# Shaping a minibinder for an archaeal ParB/Sulfiredoxin domain

We start with a helical minibinder of 68 residues that has no well-defined place on its target, a ParB/Sulfiredoxin domain-containing protein from Candidatus Woesearchaeota. Every structure and outcome here is computed, with no experiment behind it.

Target sequence: MKIEKLKPDQIITLNDFPVHSMSFLENYVLLYKSKKKIAYVPVVHRDIVLKHLDGRLNDIYEGFQREHPNAEYFMLDGSHRTTAAALTRNNIEAVVFETDEDIKEAKIEKISENPILDRSLEENCKILNAHFEKNSHYETVLEKADRMRAVTPEYIITLAEF

Starting binder: SEFEKILKELFKIIDELGLLTGSDKSFDSLTPLQQKALVNDAKYVVKHGPDPSDSDVKNFLRDLFNYN

Here is the predicted structure of the unmutated complex.
Amino acid sequence: MKIEKLKPDQIITLNDFPVHSMSFLENYVLLYKSKKKIAYVPVVHRDIVLKHLDGRLNDIYEGFQREHPNAEYFMLDGSHRTTAAALTRNNIEAVVFETDEDIKEAKIEKISENPILDRSLEENCKILNAHFEKNSHYETVLEKADRMRAVTPEYIITLAEF
Amino acid sequence: SEFEKILKELFKIIDELGLLTGSDKSFDSLTPLQQKALVNDAKYVVKHGPDPSDSDVKNFLRDLFNYN
């Protein structure tokens, strides 16, 4: 398995981030500001993911990619960690899954405590297809963090930025 | 209280995950950052009702205590 430091504009985020998760967001902002180690974000390269998305989602992705040419990786999990990274102006430490053996290795090494490690790469990509079918739009971690500033309590924004 | 019960459960999970490094395995022995973050987790669990053993909670606890 491969470890990468990725910029927030390189990662395609999940269509989530409910307001009632602000406690986890604050906690991750505190960890980044204190320079603590944070669990790797599991990602899959777009070339693998797009093979498992339906044609309509692929068409939407082509438009998205023209506006976001640096977006190369779909995240499988980590919405709070990645948003906190972007808000604190940090890169995201990611584990890149290219094969089932990468997922198996990540499970053995206990790199993340996550149900995605109990699934194959194909199963995880099909879950991404189902996820994006519910809200068919793509967004980078950077764009999501920028949008979330408007709904994030001011004290968290102040902590993250200063 | 429900908050205190959840805080106790989180501390038990930290111990079960092997994340405690000292011989004094008490809340008061934690750093201020660890105490504040753990309190925030307990408040979240009380308000929104995820199981303290939920994978998101466990992932955060690992991050807090610097294990991968």
């Amino acid at each position: 398995m491969k470890i990468e430091k990725l910029k927030p504009d390189q990662i395609i985020t999940l269509n989530d981030f409910p307001v009632h998760s602000m406690s986890f967001l604050e906690n991750y902002v505190l960890l980044y500001k204190s320079k603590k180690k944070i669990a790797y974000v599991p990602v899959v390269h777009r070339d693998i993911v797009l093979k498992h998305l339906d044609g309509r989602l692929n068409d939407i992705y082509e438009g998205f990619q023209r506006e976001h040419p640096n977006a190369e990786y779909f995240m499988l999990d980590g919405s709070h960690r990645t948003t906190a990274a972007a808000l604190t102006r940090n890169n995201i430490e990611a584990v890149v899954f290219e094969t089932d053996e990468d997922i198996k290795e990540a499970k053995i090494e206990k790199i993340s405590e996550n149900p995605i490690l109990d699934r194959s790469l194909e199963e995880n990509c099909k879950i991404l297809n189902a996820h994006f079918e519910k809200n068919s739009h793509y967004e980078t971690v950077l764009e999501k963090a920028d949008r979330m500033r408007a709904v994030t309590p001011e004290y968290i924004i102040t902590l993250a930025e200063f | 209280s429900e908050f205190e019960k959840i805080l106790k459960e989180l501390f038990k999970i930290i111990d079960e995950l092997g994340l405690l490094t000292g011989s004094d395995k008490s809340f008061d022995s934690l750093t201020p950052l660890q105490q504040k973050a753990l309190v925030n987790d307990a408040k979240y669990v009380v308000k929104h009702g995820p199981d303290p053993s939920d994978s998101d909670v466990k992932n955060f606890l690992r991050d807090l205590f610097n294990y991968n």

Each step mutates the running best and is compared with it. Mutated residues belong to the binder, and the partners they touch belong to the target.

## Leu33→Met and Phe60→Tyr

We change Leu33 in helix 2 and Phe60 in helix 3, neither of which has contacts we can trust. The variant scores below the start. It still has no settled position, so the structure cannot tell us why.

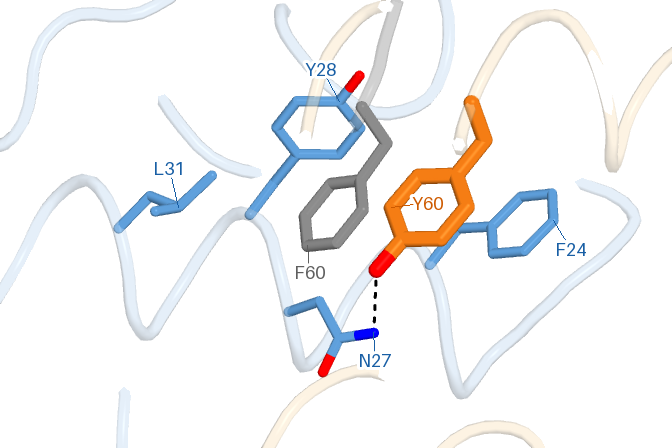
Phe60→Tyr near target Phe24, Asn27, Tyr28 and Leu31, with the old side chain gray, the new one orange and the target's residues blue. Each close-up shows one of several predicted models, with close polar atoms joined by dashes; the text follows the consensus of the predictions, so the two can differ.

## Asp41→Gln and Lys58→Arg

Again we take one residue from helix 2 and one from helix 3, both without assignable partners. Computed binding goes up sharply, and this becomes the running best.

The binder now has a definite seat. Gln41 hydrogen-bonds to Ser23 and rests against Phe24, while Arg58 lies along Glu113. A neutral amide plausibly suits an aromatic neighbor better than a carboxylate does, though either mutation could drive the gain.

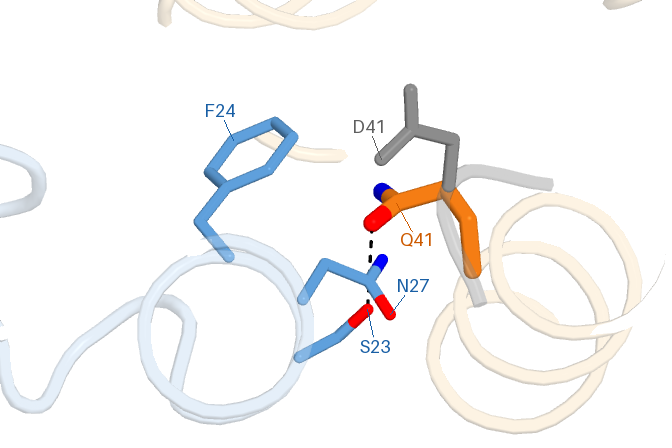
Asp41→Gln with target Ser23, Phe24 and Asn27.

## Val57→Leu and Asn59→Gln

In helix 3, Val57 touches Phe24, while Asn59 hydrogen-bonds to Ser112 and the backbone of Glu113. Lengthening both is predicted to improve binding greatly, and we keep the pair.

Leu57 stays on Phe24. Gln59 gives up Ser112, holds the backbone bond and reaches Arg81. Extra reach may fill the interface better, and both residues generally favor helices more than their predecessors.

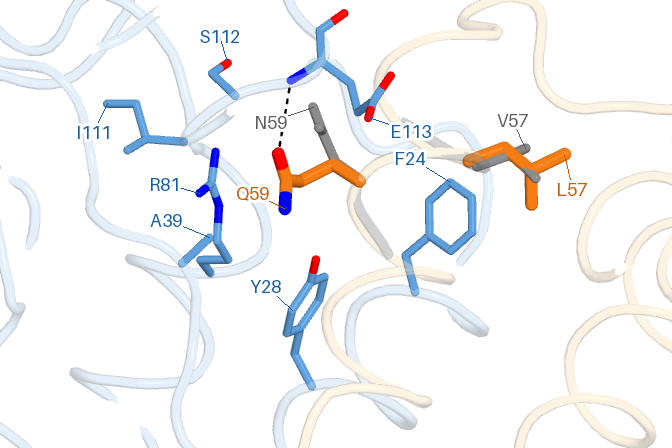
Val57→Leu and Asn59→Gln with target Phe24, Arg81, Ser112 and Glu113.

## Asp63→Glu and Leu64→Phe

Asp63, in helix 3, hydrogen-bonds to Tyr28 and the backbone of Ala39, and nestles against Ile38. Leu64 makes a backbone bond to target Lys36. With both enlarged, computed binding falls steeply.

Glu63 gains a salt bridge with Arg81, but loses the Ala39 bond and approaches the negative Asp77. Phe64 meets Asn27 and Leu31, while binder Gln41 and Asp51 leave Phe24. The added bulk seems to shift the binder.

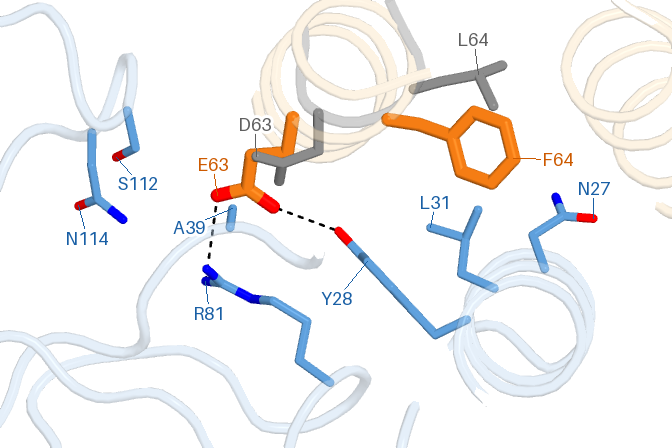
Asp63→Glu and Leu64→Phe near target Tyr28, Leu31, Ala39 and Arg81, with the old binder laid onto the new pose.

## Phe3→Val and Tyr44→Glu

Phe3, in helix 1, has no lasting target contact. Tyr44, in helix 2, covers Ser21 and Ser23 and bonds to the backbone of His20. Computed binding holds about level, so the running best stays.

Val3 also lacks a steady partner, and Glu44 retains only Ser23. Apparently the tyrosine's other contacts contribute little.

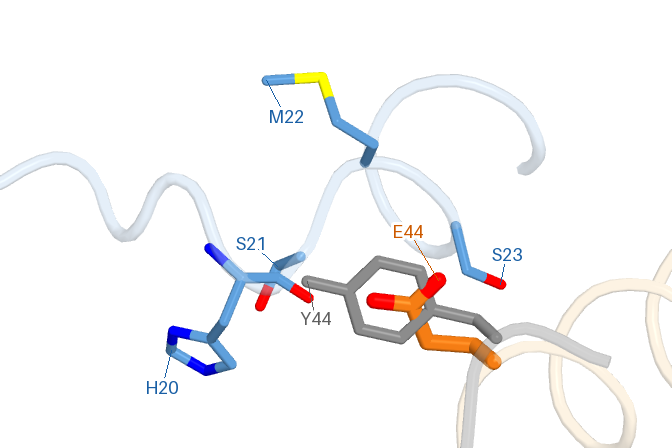
Tyr44→Glu with target His20, Ser21 and Ser23.

## Asp56→Met and Asp63→Asn

Asp56, in helix 3, touches Phe24 and sits near the like-charged Asp77. Asp63 holds Tyr28, Ile38 and Ala39. Neutralizing both is predicted to impair binding severely.

Met56 still touches Phe24, and Asn63 keeps both hydrogen bonds, losing only Ile38. Binder Arg58 even gains a salt bridge with Glu113. Such modest changes hardly explain the drop, so the lost charges may matter.

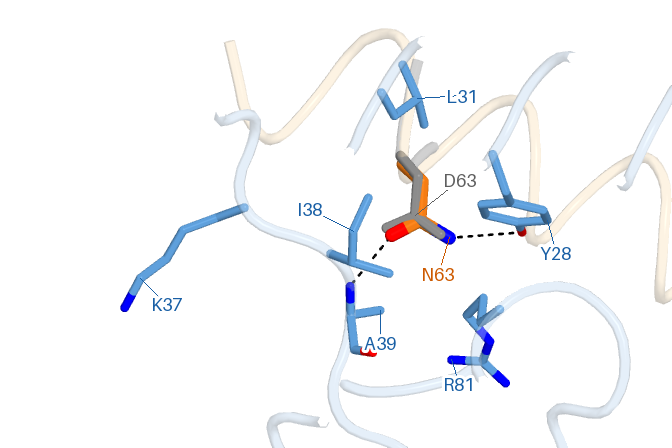
Asp63→Asn with target Tyr28, Ile38, Ala39 and Arg81.

## Leu33→Phe and Asn40→Ala

Along helix 2, Leu33 leans on target Leu30, Leu31 and Lys36, and Asn40 hydrogen-bonds to Glu26 and Asn27. This variant scores far below the running best.

Phe33 keeps the two leucines, but Ala40 has no polar side chain and only grazes Ser23. Binder Ala37 also parts from Asn27. Losing that polar network is a likely cost, although the phenylalanine may contribute.

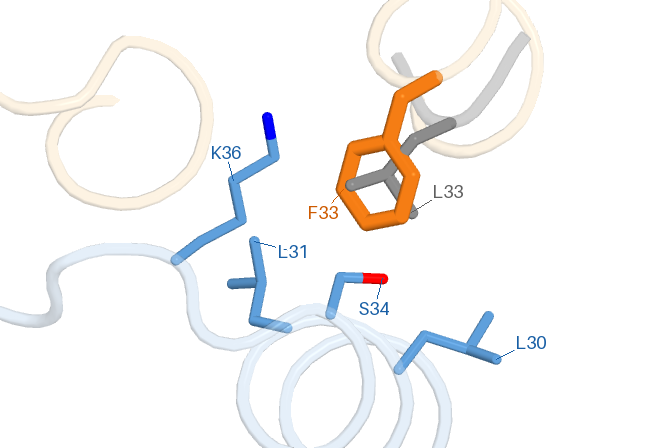
Leu33→Phe with target Leu30, Leu31, Ser34 and Lys36.

## Tyr67→Pro

Tyr67, in the tail after helix 3, just brushes target Lys36. With proline here, computed binding goes up, and we carry the mutation forward.

Pro67 touches that lysine just as lightly, so contacts do not explain the gain. Proline restricts the backbone and might steady the tail.

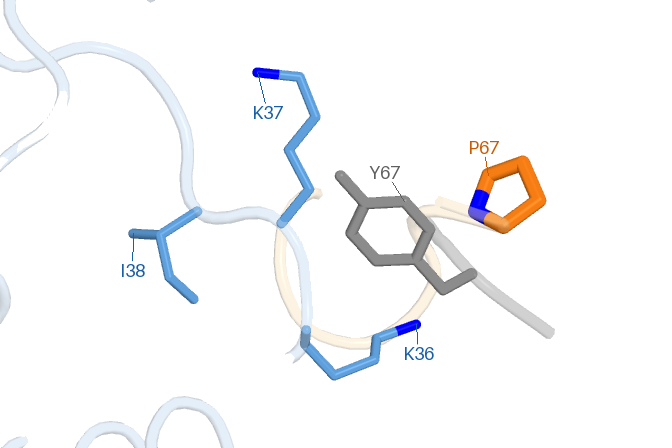
Tyr67→Pro with target Lys36, Lys37 and Ile38.

## Asn40→His

Now we change only Asn40, the partner of Glu26 and Asn27. Computed binding goes down a long way.

His40 bonds to Glu26 but not Asn27. Binder Ala37 loses Asn27 too, and binder Leu33 leaves Leu30. This single mutation suggests that the compact amide bridges both partners in a way the ring cannot.

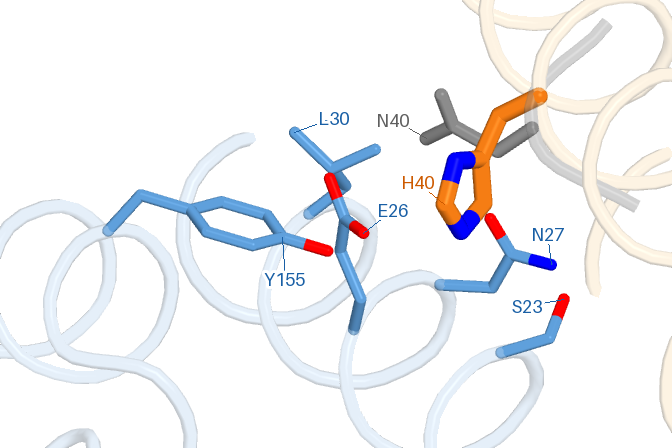
Asn40→His with target Glu26, Asn27 and Leu30.

## Tyr44→Glu and Asp56→Gln

In the running best, Tyr44 rests on Ser23, and Asp56 lies against Phe24 near Asp77. The pair is predicted to weaken binding greatly.

Glu44 bonds to Ser23 and Gln56 stays on Phe24, but binder Gln41 and Phe60 lose their bonds to Ser23 and Tyr28. Because Glu44 was tolerated earlier, suspicion falls on replacing Asp56, despite its awkward-looking charge.

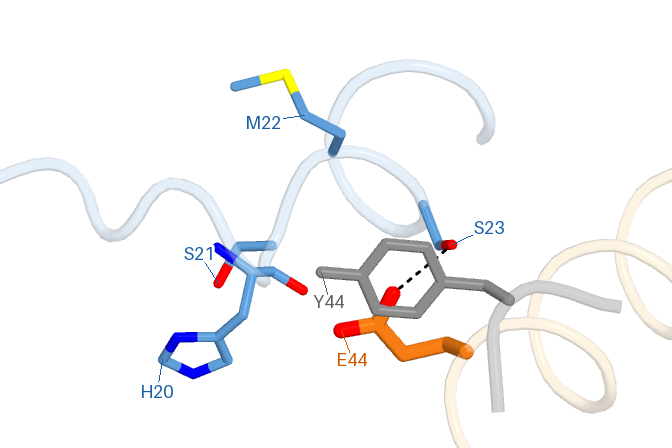
Tyr44→Glu with target His20, Ser21 and Ser23.

## Leu33→Arg and Asp63→Glu

Leu33 covers the Leu30–Leu31 patch, and Asp63 joins Tyr28 to the Ile38–Ala39 loop. After these mutations the design scores far below the running best.

It no longer docks in any reliable way. Putting a charge on a greasy patch while lengthening a close-fitting aspartate may disturb two anchors at once.

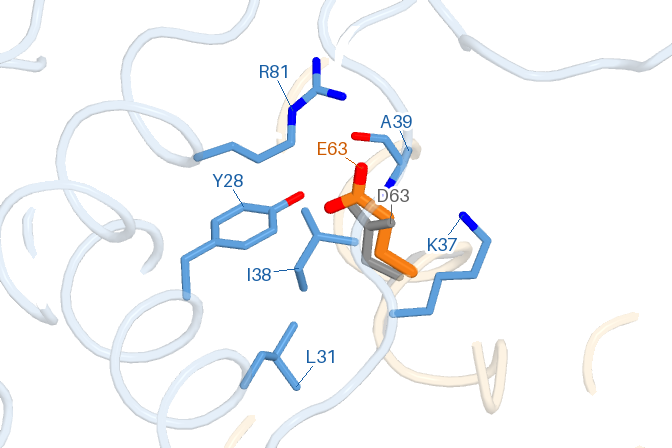
Asp63→Glu near target Tyr28, Ile38, Ala39 and Arg81, with the variant laid onto the earlier design's pose.

## Asp51→Glu and Asp63→Phe

Asp51, in the loop before helix 3, bonds to His20 and touches Phe24. Asp63 bonds to Tyr28 and Ala39. Here computed binding drops heavily.

Glu51 trades His20 for Ser21. Phe63 lies against Ile38 and Ala39 but makes neither hydrogen bond, which suggests that nonpolar contact is a poor substitute there.

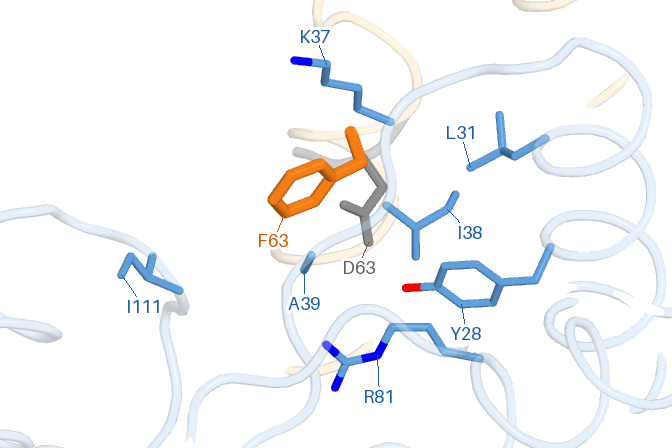
Asp63→Phe with target Tyr28, Ile38 and Ala39.

## Asn40→Gln and Asp51→Ile

Asn40 bridges Glu26 and Asn27, while Asp51 engages His20 and Phe24. The variant scores below the running best.

Gln40 only skims its partners, and binder Ala37 again loses Asn27. Ile51 keeps Phe24 but cannot bond to His20. Either loss could matter, and at position 40 even the same amide seems to need the right length.

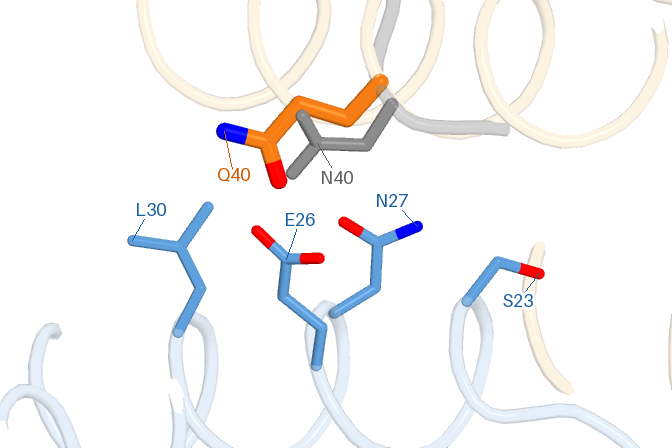
Asn40→Gln with target Glu26 and Asn27.

## Gln59→Arg and Asp63→Met

Gln59 sits against Arg81 and Glu113, and Asp63 supplies its two hydrogen bonds. Replacing both is predicted to impair binding badly.

Arg59 forms a salt bridge with Asp77 but brings positive charge beside Arg81. Met63 touches Tyr28, Ile38 and Ala39 without bonding to them. Repulsion and lost hydrogen bonds probably outweigh the new ion pair.

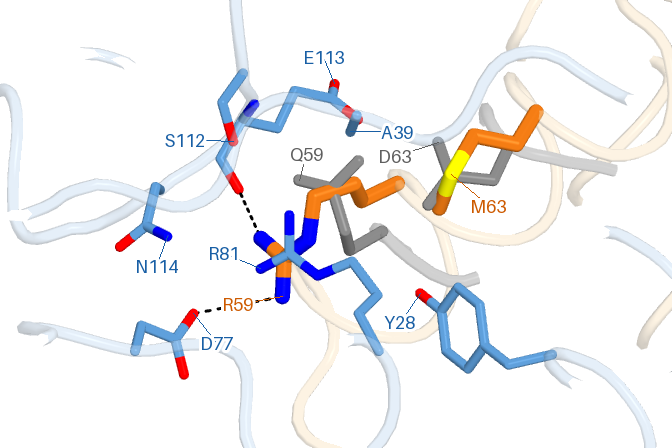
Gln59→Arg and Asp63→Met with target Tyr28, Ala39, Asp77, Arg81 and Glu113.

## Asn68→Tyr

The binder's terminal Asn68 lightly touches target Lys35, Lys36 and Lys37. With tyrosine, computed binding goes down. The ring only brushes the latter two lysines, and contacts this faint offer no clear explanation.

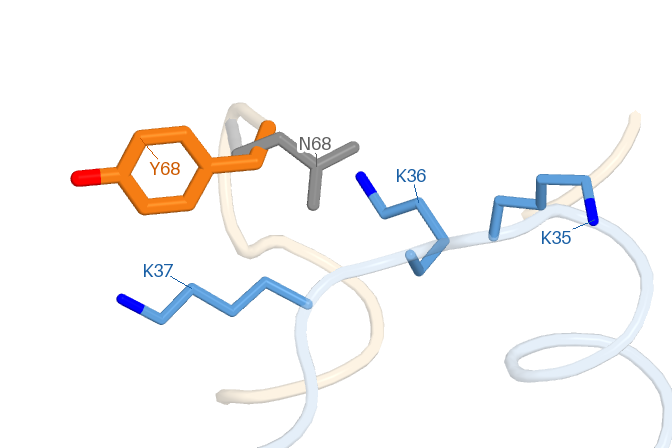
Asn68→Tyr with target Lys35, Lys36 and Lys37.

## Asp63→Asn and Phe65→Tyr

Asp63 holds Tyr28, Ile38 and Ala39, whereas Phe65, in helix 3, has no steady partner. This pair scores below the running best.

Asn63 preserves the aspartate's contacts, and Tyr65 just reaches target Lys36. The negative charge may help near target Lys37 and Arg81, but we cannot separate that from the tyrosine's effect.

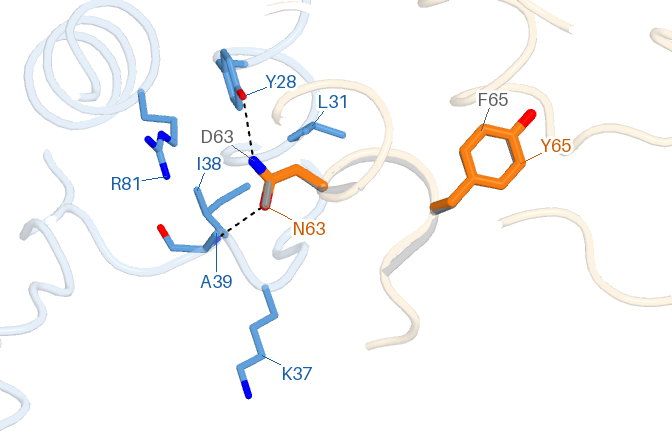
Asp63→Asn and Phe65→Tyr with target Tyr28, Lys37, Ile38, Ala39 and Arg81.

## What the predictions favor

The best design combines Asp41→Gln, Lys58→Arg, Val57→Leu, Asn59→Gln and Tyr67→Pro. It has a confidently modelled interface and scores far above the start.

Final binder: SEFEKILKELFKIIDELGLLTGSDKSFDSLTPLQQKALVNQAKYVVKHGPDPSDSDLRQFLRDLFNPN

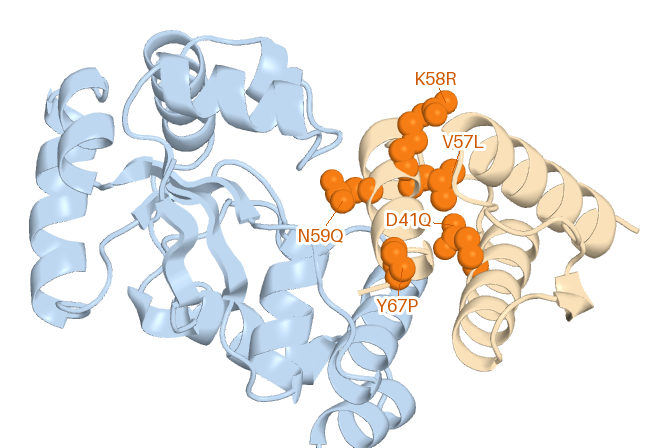
The final complex, with the target pale blue, the binder pale orange and the side chains that differ from the start as orange spheres.

The predictions favor a binder that lays helices 2 and 3 against the target helix running from Ser23 to Leu31. Binder Leu57, Phe60 and Gln41 gather around target Phe24, and binder Leu33 covers target Leu30 and Leu31. Toward target Glu113, the favored binder residues are long and polar: Arg58, Gln59 and the salt-bridging Arg62. Proline suits position 67 in the tail.

Elsewhere, short polar side chains appear to set the fit. Binder Asn40 bridges target Glu26 and Asn27, and binder Asp63 links target Tyr28 to the backbone of Ala39. Every variant replacing either scores lower, as do those replacing binder Asp51 or Asp56, though among these only Asn40 is tested alone.

The predictions therefore argue against enlarging or stripping these polar residues, against charge on the leucine patch, and against buying a new salt bridge at the expense of well-placed hydrogen bonds.